# A binder for an NTP transferase domain: reading the interface swap by swap

One tyrosine stands out at this site: it is the only aromatic side chain the target offers there. Around it lie leucines, prolines and a methionine, and further along comes a cluster of glutamates. The target is the NTP transferase domain-containing protein from a Verrucomicrobiae bacterium, and the binder is a 71-residue chain with three helices.

Target sequence: MSQITKAVILAAGRGTRMRELTEELPKPMIPVRGRPILEHIVTGLAANGVSRFLIIVGYRKDVVIDYFGDGSRFGVAVDYVEQVKQDGTGRVVELGREFTGADPFVLSYGDILVTPQSYAPLVDFTGVDAKIAVKRDEDVRKGGAVFLDAENWVTDIIEKGGPDAPTSPYYNAGIYSFSPEIYDFTARIELSPRGEYELTDAICDLVRSGRRMRAVELGDDWADVRDPEVLAELNQEA

Starting binder sequence: MRGRRRFTARKLEEMFREAAEAYRAGDLDYAFVLFLNVRFLAEHFAADEETRREYLRRAERYLERIERERR

Predicted starting complex, target first:
């Protein structure tokens, strides 16, 4: 099947850079235009045919679980897994293995906003082994730089590479499409120099093995909700 | 019902005062989003209906005031 119907959402962290805003609400639950960030993600993906969600929870999981329940209020099915140990993105993705089964899925961080239309190319799994959303951002050094060939296939990803690392005009936008094959790679990654299991290391191994990862370029509708000023700006249009 | 996820009037007042303090300090963006949190928590997680109505009303007054000041 070429159309993705499952998603895994990473919603376990508090978002401590948000000061007191995240004391009682984990970052994915902070409202934007009257609805939690996580609700925008769930309903946006649901509008594109995703019907089953795994939300990986942690900090203040009680708020997340109470709000979303079994997902029926949104016309979907929601399951939960708690991230107990915070040892990197490669390990947290492993928590989705049993939910995913044999099916392709979207993986999204819980603090990324796009319009529903931006999910359409990400739920189309035709002719690819994986997908990654990218955004043109001249300051890729603050996050992940994604390198593409002339036909928009991923050749490399460099996460927080420092001042002397190669640069790319493409920023890792925090949304992916995978088959369960990704778990062959996340199972084999080792601790990075930062002491974490990095999803980007698994992606690099996948690409180096000859698998083809397609970049999906996002427009101006993408927001990485990282501080109160961004959040205030997003709510001015209500 | 005794929900552990419910917010008492005391808790919402604590959060409201924090938002009002940010407002008085002139940090309008921060105050605005703190009041948005109070409104959301009152709407969905307040311990009882009286608490819900009180904090929705109080948060909405500040939100409207801040929006007028930004124009």
């Amino acid at each position: 099947m070429s159309q993705i119907t499952k998603a895994v959402i990473l919603a376990a962290g508090r978002g401590t850079r948000m000061r007191e805003l995240t004391e009682e609400l984990p970052k994915p639950m902070i409202p934007v235009r009257g609805r939690p960030i996580l609700e925008h993600i769930v309903t946006g993906l649901a509008a594109n045919g995703v019907s089953r969600f795994l939300i990986i929870v942690g900090y203040r999981k009680d708020v997340v679980i109470d709000y979303f329940g079994d997902g029926s209020r949104f016309g979907v099915a929601v399951d939960y897994v708690e991230q107990v140990k915070q040892d990197g993105t490669g390990r947290v993705v492993e928590l989705g293995r049993e939910f995913t089964g044999a099916d392709p899925f979207v993986l999204s961080y819980g603090d990324i906003l796009v319009t529903p239309q931006s999910y359409a190319p990400l739920v189309d799994f035709t002719g690819v082994d994986a997908k990654i959303a990218v955004k043109r951002d001249e300051d890729v050094r603050k996050g992940g730089a994604v390198f593409l060939d002339a036909e928009n296939w991923v050749t490399d990803i460099i996460e927080k590479g420092g001042p002397d690392a190669p640069t790319s005009p493409y920023y890792n936008a925090g949304i992916y499409s995978f088959s369960p094959e990704i778990y062959d790679f996340t199972a084999r990654i080792e601790l990075s120099p930062r002491g974490e299991y990095e999803l980007t290391d698994a992606i690099c191994d996948l690409v180096r093995s000859g698998r083809r990862m397609r970049a999906v370029e996002l427009g101006d509708d993408w927001a990485d909700v990282r501080d109160p000023e961004v959040l205030a700006e997003l709510n001015q249009e209500a | 019902m005794r929900g552990r996820r419910r917010f008492t009037a005391r808790k919402l007042e604590e959060m409201f005062r924090e938002a009002a303090e940010a407002y008085r300090a002139g940090d309008l963006d921060y105050a605005f989003v703190l009041f948005l949190n109070v409104r959301f928590l009152a709407e969905h997680f307040a311990a009882d209906e009286e608490t819900r109505r009180e904090y929705l009303r109080r948060a909405e007054r500040y939100l409207e005031r801040i929006e007028r000041e930004r124009r």

That tyrosine is the target's Tyr67. The glutamates are Glu20, Glu23 and Glu24, and the nonpolar surface includes Leu21, Leu25, Met29 and Pro31. The binder's helix 2 supplies most of the contacts, with help from helix 1 and the loop before it.

Structures and binding outcomes alike are computed, the latter from a score for the modelled interface; nothing here is measured. Each design is compared with the parent sequence, meaning the best binder so far.

## Tyr30 and Phe40 on helix 2

What happens to predicted affinity for the target when Tyr30Gln and Leu36His are introduced into the binder?

Predicted affinity falls, and by a lot. In the parent sequence, Tyr30 lies against the target's Arg19, Leu21 and Pro228 and hydrogen-bonds to Glu20, including its backbone. Gln30 keeps only faint contact with Leu21 and Pro228. His36 still rests on Asn235, as Leu36 did. Losing the aromatic ring probably costs contact area, though the two swaps are not separated. The parent sequence stays.

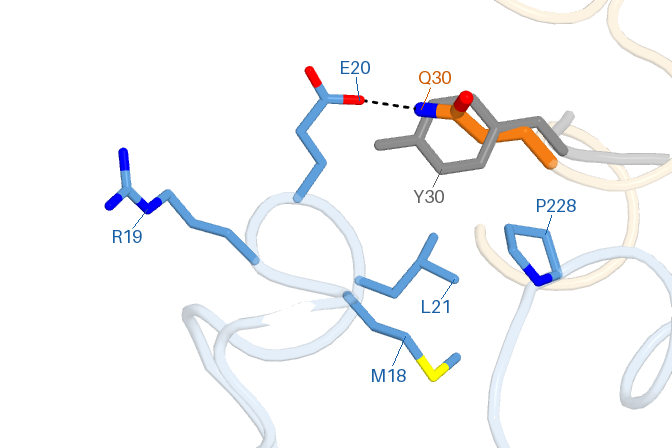
Tyr30Gln beside the target's Arg19, Glu20, Leu21 and Pro228, with the old side chain in gray, the new one in orange and the target in blue. In every panel, a dashed line is a polar contact in that particular model; some don't hold up in repeat predictions, and the text doesn't count them.

I was wondering whether you might tell me if the Phe40Leu and Arg70Asn changes make this a weaker binder of the target, as predicted.

Yes, a much weaker one by prediction. Phe40 sits against the target's Leu25, Met29, Pro31, Pro36 and Tyr67. Leu40 keeps Leu25 and the two prolines but loses Met29 and Tyr67, plausibly because it is smaller and has no ring. On helix 3, Arg70 rests on Gln236, while Asn70 makes only slight contact. The swaps share the blame, and neither is kept.

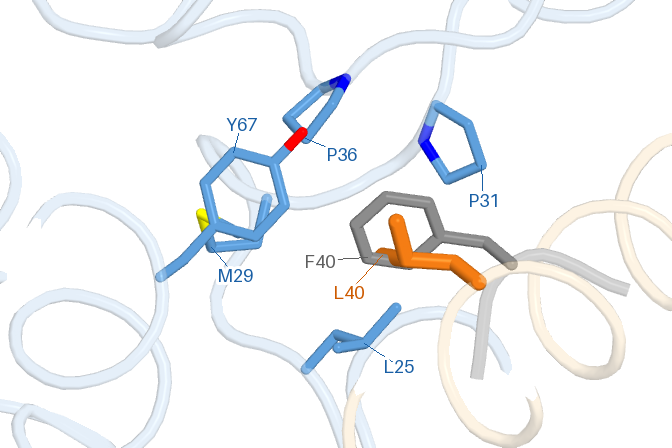
Phe40Leu with the target's Leu25, Met29, Pro31, Pro36 and Tyr67.

## From the glutamates to the Tyr67 patch

Weaker or stronger, by prediction: the binder with Met15Lys and Phe32Tyr?

Stronger. Met15, on helix 1, lies against the target's Glu24. Lys15 keeps that contact and adds a salt bridge with Glu23. Phe32, on helix 2, rests on Asn235, and Tyr32 touches it only lightly. The binder's Asp29 also gains a hydrogen bond to Gln236. A positive charge among glutamates is a likely reason for the gain, though the pair is tested together. Lys15 and Tyr32 both enter the parent sequence.

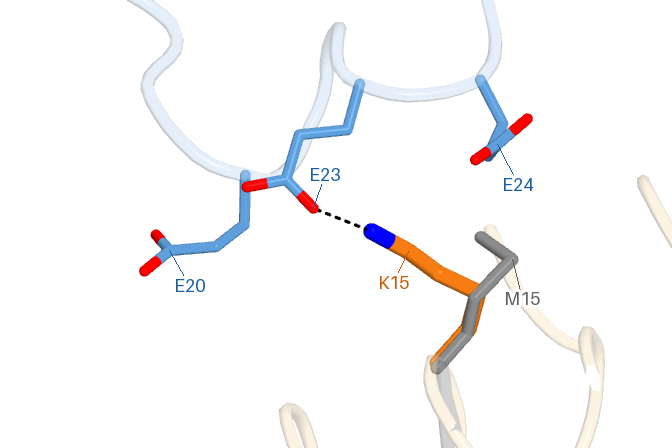
Met15Lys near the target's Glu20, Glu23 and Glu24.

Is it true that Arg4Gln and Phe45Asp would leave predicted binding to the target unaffected?

No, predicted binding drops steeply. Arg4, in the loop before helix 1, forms a salt bridge with the target's Asp66. Phe45, on helix 2, covers Val63, Asp66 and Tyr67. Neither Gln4 nor Asp45 holds any lasting contact. Asp45 places a negative charge where a nonpolar ring had been, near the target's own Asp66, which probably hurts. How much Arg4Gln adds is unknown. The parent sequence is unchanged.

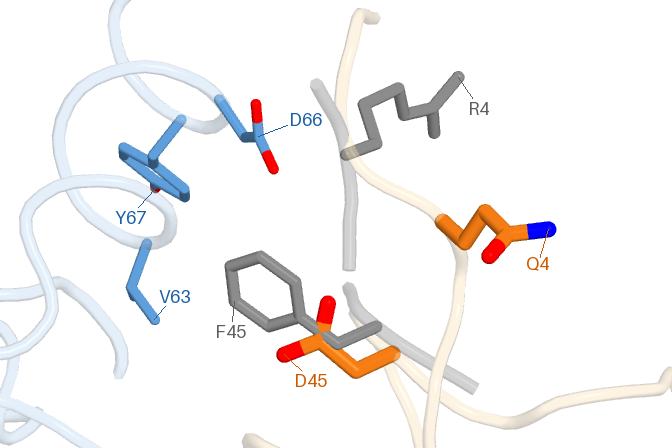
Arg4Gln and Phe45Asp beside the target's Val63, Asp66 and Tyr67.

Do Glu18His and Asp29Tyr strengthen how the binder is predicted to hold onto the target?

No, predicted binding gets much weaker. Glu18, on helix 1, sits near the target's Glu23, two negative charges together; His18 has no stable contact at all. Tyr29 still rests on Ala232 but loses Asp29's hydrogen bond to Gln236. Elsewhere, the binder's Tyr30 loses Leu21, and Asn37 loses its hydrogen bond to the Leu21 backbone. The bulk of Tyr29 may disturb its neighbors, but the paired swaps leave this open. Both are dropped.

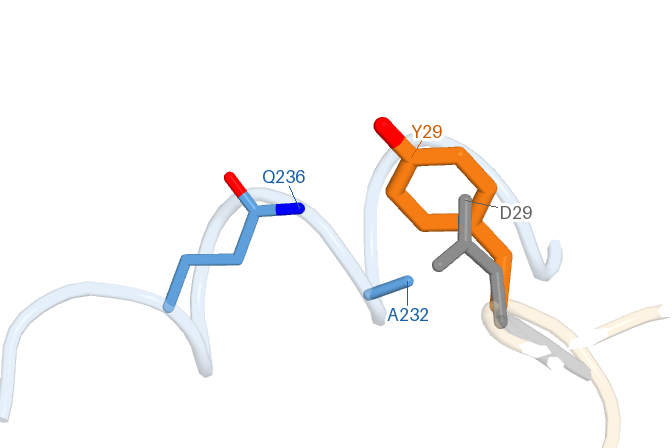
Asp29Tyr with the target's Ala232 and Gln236.

## Phe45, Tyr30 and the ends of the binder

What happens to predicted affinity for the target when Phe45Met and Arg70Gln are introduced into the binder?

Predicted affinity falls sharply. Met45 keeps contact with the target's Val63 but loses Asp66 and Tyr67, which Phe45 also covers. Gln70 exchanges Arg70's packing against Gln236 for a hydrogen bond to the same residue. Methionine is nonpolar like phenylalanine but has no aromatic ring, which may be what Tyr67 misses. The swaps are not tested apart, and the parent sequence stands.

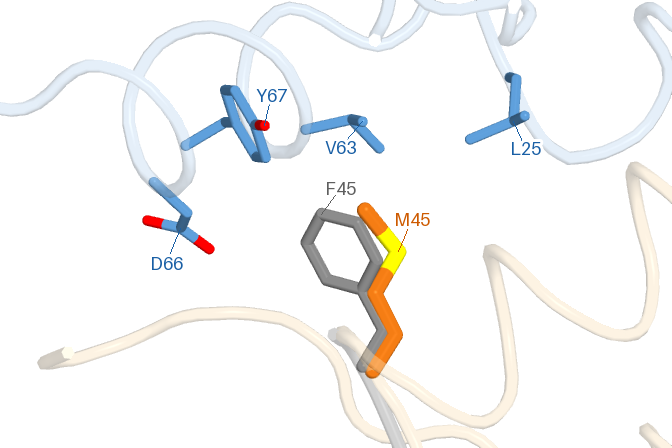
Phe45Met near the target's Leu25, Val63, Asp66 and Tyr67.

I was wondering whether you might tell me if the Tyr30Asp and Asn37Leu changes make this a weaker binder of the target, as modelled.

Yes, far weaker in the model. Asp30 loses everything Tyr30 holds: Arg19, Leu21, Pro228 and the hydrogen bonds to Glu20. Asn37 normally hydrogen-bonds to the backbone of the target's Leu21; Leu37 gives that up, keeps its packing there and adds Leu25. A negative charge next to Glu20 is probably unwelcome, though Asn37Leu may contribute too. Neither swap is carried forward.

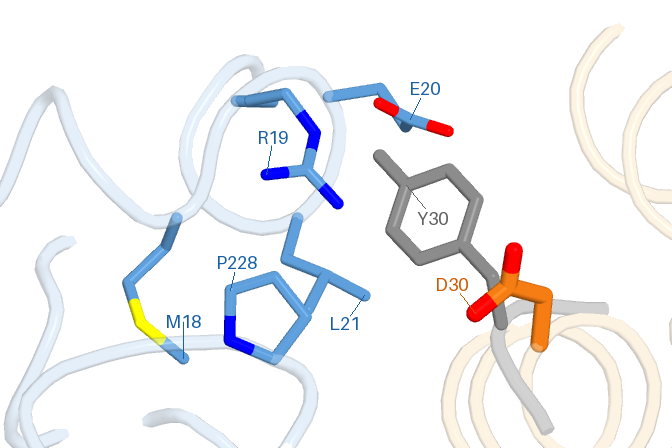
Tyr30Asp beside the target's Arg19, Glu20, Leu21 and Pro228.

Weaker or stronger, by prediction: the binder with Arg5Lys and Arg70Leu?

Neither; the two are predicted to be about equal. Arg5, in the first loop, forms a salt bridge with the target's Asp62 but also sits near the positive Arg60. Lys5 has no lasting contact. Leu70 still rests on Gln236, as Arg70 did, and the binder's Tyr32 gains contacts with Asn235 and Gln236. Those gains may offset the lost salt bridge. With no predicted improvement, the parent sequence is kept.

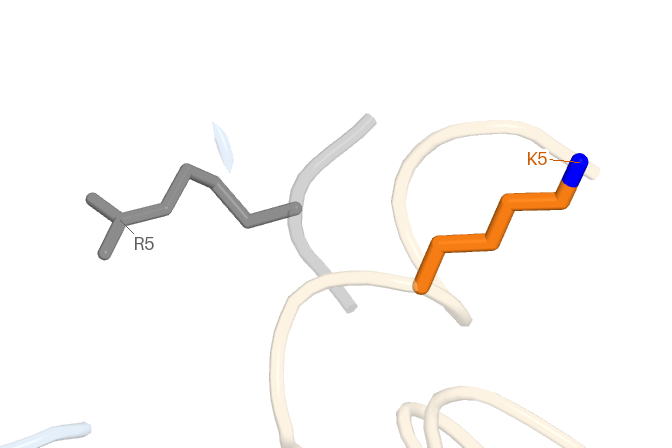
Arg5Lys with the old binder laid onto the new pose, where no target residue is close enough to be drawn.

Is it true that Tyr30Glu and Leu36Gln would leave predicted binding to the target unaffected?

No, predicted binding drops heavily. Glu30 keeps none of Tyr30's contacts. Gln36, by contrast, gains several: hydrogen bonds to Asn235 and to the backbone of Pro31 and Gly34, plus packing against Pro31. These do not make up for the loss in the model. As with aspartate, a negative side chain near the target's Glu20 is a likely problem. The parent sequence keeps Tyr30 and Leu36.

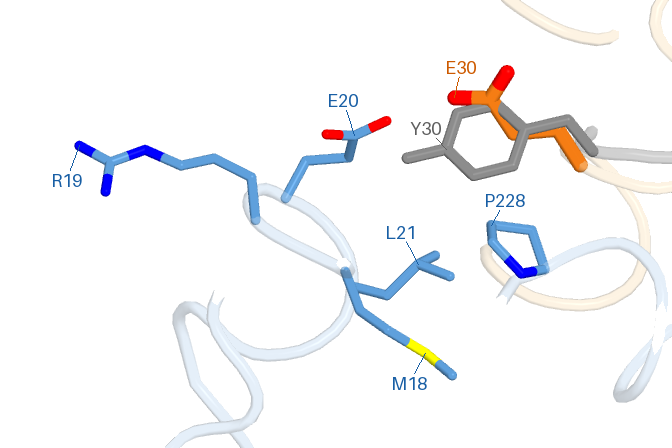
Tyr30Glu with the target's Arg19, Glu20, Leu21 and Pro228.

## Around the target's Leu21

Do Glu18Ala and Asn37Leu strengthen how the binder is predicted to hold onto the target?

No, predicted binding gets weaker, by a clear but not extreme margin. Ala18 removes a negative charge from beside the target's Glu23 but makes no contact of its own. Leu37 again lies against Leu21 and Leu25 without the hydrogen bond to the Leu21 backbone. The binder's Asp29 also loses its hydrogen bond to Gln236. The missing polar contact at position 37 may matter, but the pairing hides its share. Both swaps are set aside.

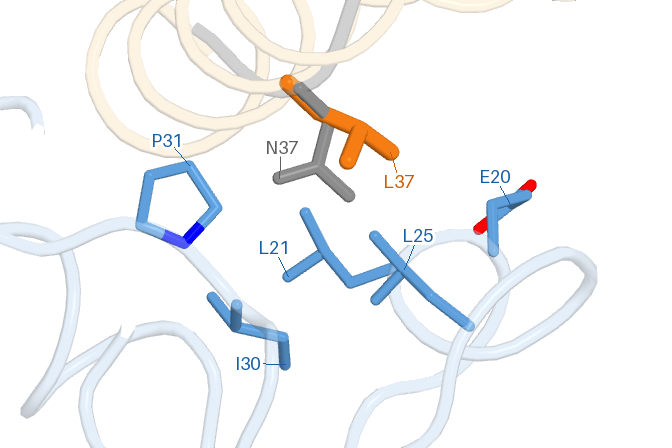
Asn37Leu beside the target's Glu20, Leu21, Leu25, Ile30 and Pro31.

What happens to predicted affinity for the target when Arg2Met and Leu34Met are introduced into the binder?

Predicted affinity holds steady. Position 2, in the first loop, has no lasting contact with the target before or after. On helix 2, Leu34 lies against Glu20 and Leu21, while Met34 keeps only Leu21. Leucine and methionine are both nonpolar and similar in size, which probably explains the small effect. The parent sequence carries on unchanged.

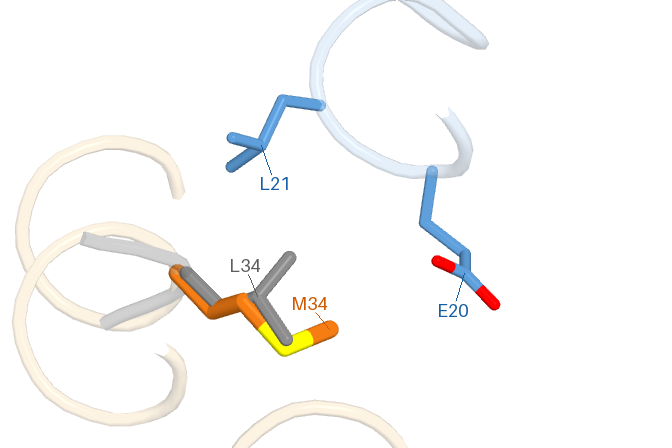
Leu34Met with the target's Glu20 and Leu21.

## Aromatic positions along helix 2

I was wondering whether you might tell me if the Tyr32Glu and Phe45His changes make this a weaker binder of the target, as predicted.

Yes, far weaker by prediction. Before the swaps, Tyr32 only grazes the target's Asn235, while Phe45 covers Val63, Asp66 and Tyr67. Afterward, the model cannot place Glu32 or His45 reliably, so the new contacts cannot explain the drop or divide it between the two. The parent sequence remains.

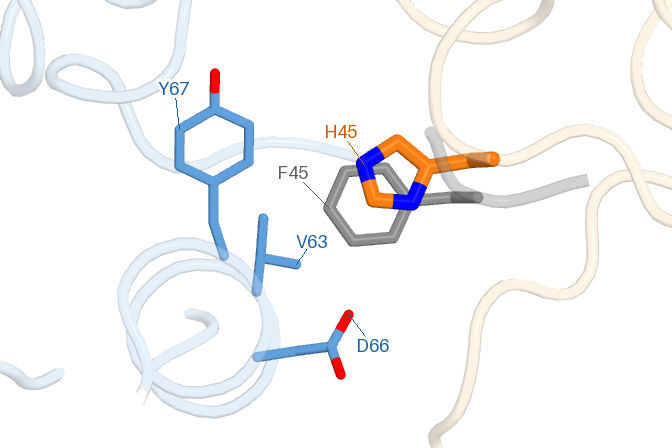
Phe45His near the target's Val63, Asp66 and Tyr67.

Weaker or stronger, by prediction: the binder with Tyr30Leu and Leu36His?

Weaker, though the drop is smaller than with Gln, Asp or Glu at position 30. Leu30 still lies against the target's Leu21 and Pro228, but loses Arg19 and the hydrogen bonds to Glu20. His36 keeps Asn235. The binder's Asp29 now sits near the target's Glu229, like charge beside like. A nonpolar side chain probably preserves part of what tyrosine does here. The parent sequence is retained.

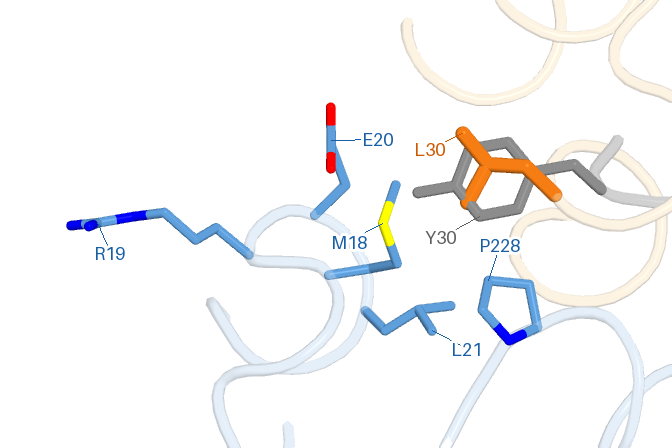
Tyr30Leu beside the target's Arg19, Glu20, Leu21 and Pro228.

## Helix 1 and the Glu24–Leu25 stretch

Is it true that Arg2Lys and Lys11Ile would leave predicted binding to the target unaffected?

Yes, essentially unaffected in the prediction. Lys11, on helix 1, both rests on the target's Glu24 and forms a salt bridge with it. Ile11 keeps the packing and loses the charge pairing. Position 2 again touches nothing lasting. The packing may be enough to hold this spot. Neither swap enters the parent sequence.

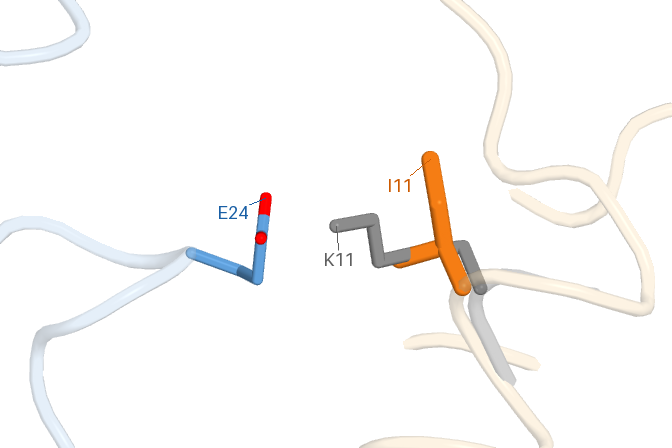
Lys11Ile at the target's Glu24.

Do Glu18Gln and Leu41Met strengthen how the binder is predicted to hold onto the target?

Yes, predicted binding strengthens. Gln18 replaces a negative charge near the target's Glu23 with a neutral side chain that hydrogen-bonds to Glu23 and rests on Glu20. On helix 2, Met41 keeps Leu41's contacts with Glu24 and Leu25. The binder's Lys15 also gains a hydrogen bond to the Glu20 backbone. Relief of charge repulsion is a likely reason, though Leu41Met comes along untested. Gln18 and Met41 both join the parent sequence.

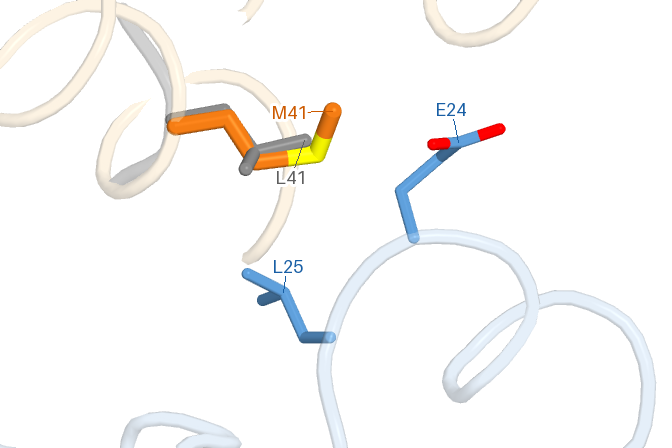
Leu41Met with the target's Glu24 and Leu25.

## Phe7 and the Pro31–Asn235 side

What happens to predicted affinity for the target when Phe7Glu and Leu36Tyr are introduced into the binder?

Predicted affinity falls by a large margin. Phe7, in the loop before helix 1, lies against the target's Glu24 and Leu25; Glu7 has no lasting contact. Tyr36 reaches more of the target than Leu36, adding Pro31, Arg33 and Gly34 to Asn235, with hydrogen bonds to the backbone of Arg33 and Gly34. A negative charge beside Glu24 probably outweighs that, but the pair is not separated. The parent sequence holds.

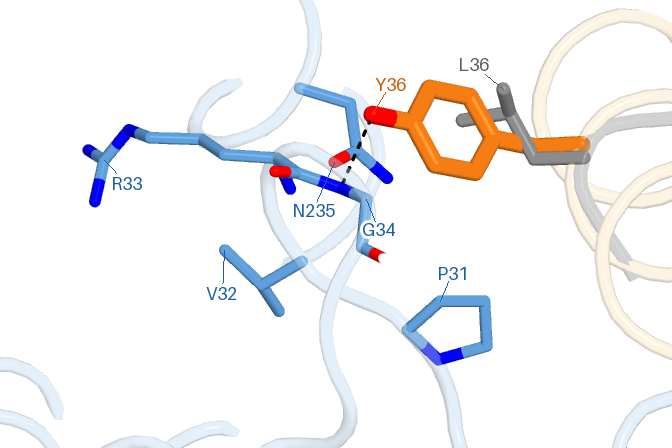
Leu36Tyr beside the target's Pro31, Val32, Arg33, Gly34 and Asn235.

I was wondering whether you might tell me if the Leu36Ile and Asn37Asp changes make this a weaker binder of the target, as modelled.

Yes, much weaker in the model. Ile36 keeps Asn235 and adds Pro31. Asp37 loses the hydrogen bond to the Leu21 backbone and only brushes Leu21, Leu25, Ile30 and Pro31. A charged side chain among these nonpolar residues is a plausible cause, though Leu36Ile is not cleared. Neither swap is adopted.

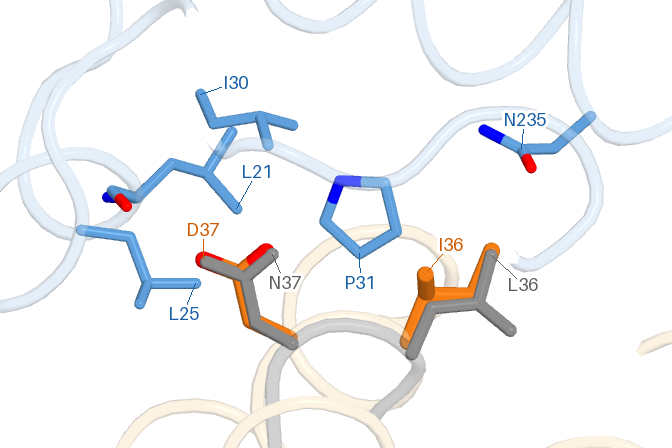
Leu36Ile and Asn37Asp with the target's Leu21, Leu25, Ile30, Pro31 and Asn235.

The best design overall is therefore the one carrying Met15Lys, Phe32Tyr, Glu18Gln and Leu41Met, and it is predicted to bind far more strongly than the starting binder.

Final binder sequence: MRGRRRFTARKLEEKFRQAAEAYRAGDLDYAYVLFLNVRFMAEHFAADEETRREYLRRAERYLERIERERR

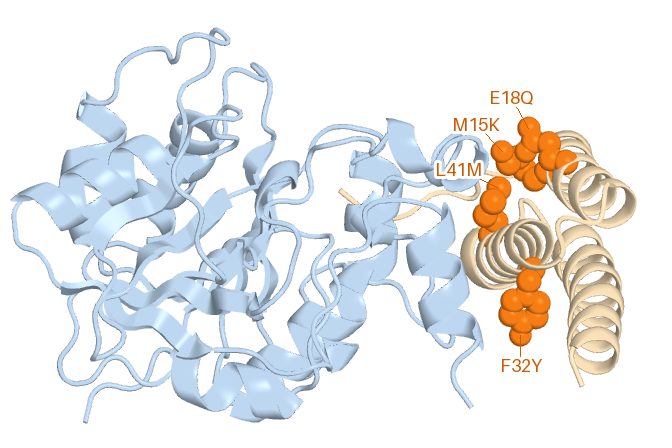
The whole final complex, with the target in pale blue, the binder in pale orange and the side chains that differ from the start as orange spheres.

## What this target wants from a binder

The predictions favor an aromatic face on helix 2. Tyr30 suits the patch formed by Arg19, Glu20, Leu21 and Pro228: Gln, Asp and Glu all come with large predicted losses, and Leu with a smaller one. Phe45 serves Val63, Asp66 and Tyr67, and Asp, Met and His all fare much worse there. Phe40 bridges Leu25 and Tyr67, and its one replacement, Leu, also does badly. Every one of these swaps has a partner, so the pattern is stronger than any single case.

Beside Glu20, Glu23 and Glu24, the predictions favor positive or neutral side chains on helix 1. Lys15 and Gln18 both appear in improved designs, while Glu7 appears in a poor one. Simply removing the charge at position 18 is not clearly enough, since the designs with Ala and His there are predicted to be weaker. Phe7 looks worth keeping.

Asn37 is best left able to hydrogen-bond to the Leu21 backbone; Leu and Asp both accompany losses. Asp29 also looks worth keeping, on the evidence of one paired swap. Position 36 stays unresolved, because every change there travels with another suspect swap.

Some places look tolerant: position 2, Leu34 to Met, Lys11 to Ile, and Arg5 to Lys together with Arg70 to Leu. Above all, the predictions advise against placing acidic side chains near the glutamates or in the nonpolar patches, and against trading a well-packed aromatic ring for a few new polar contacts.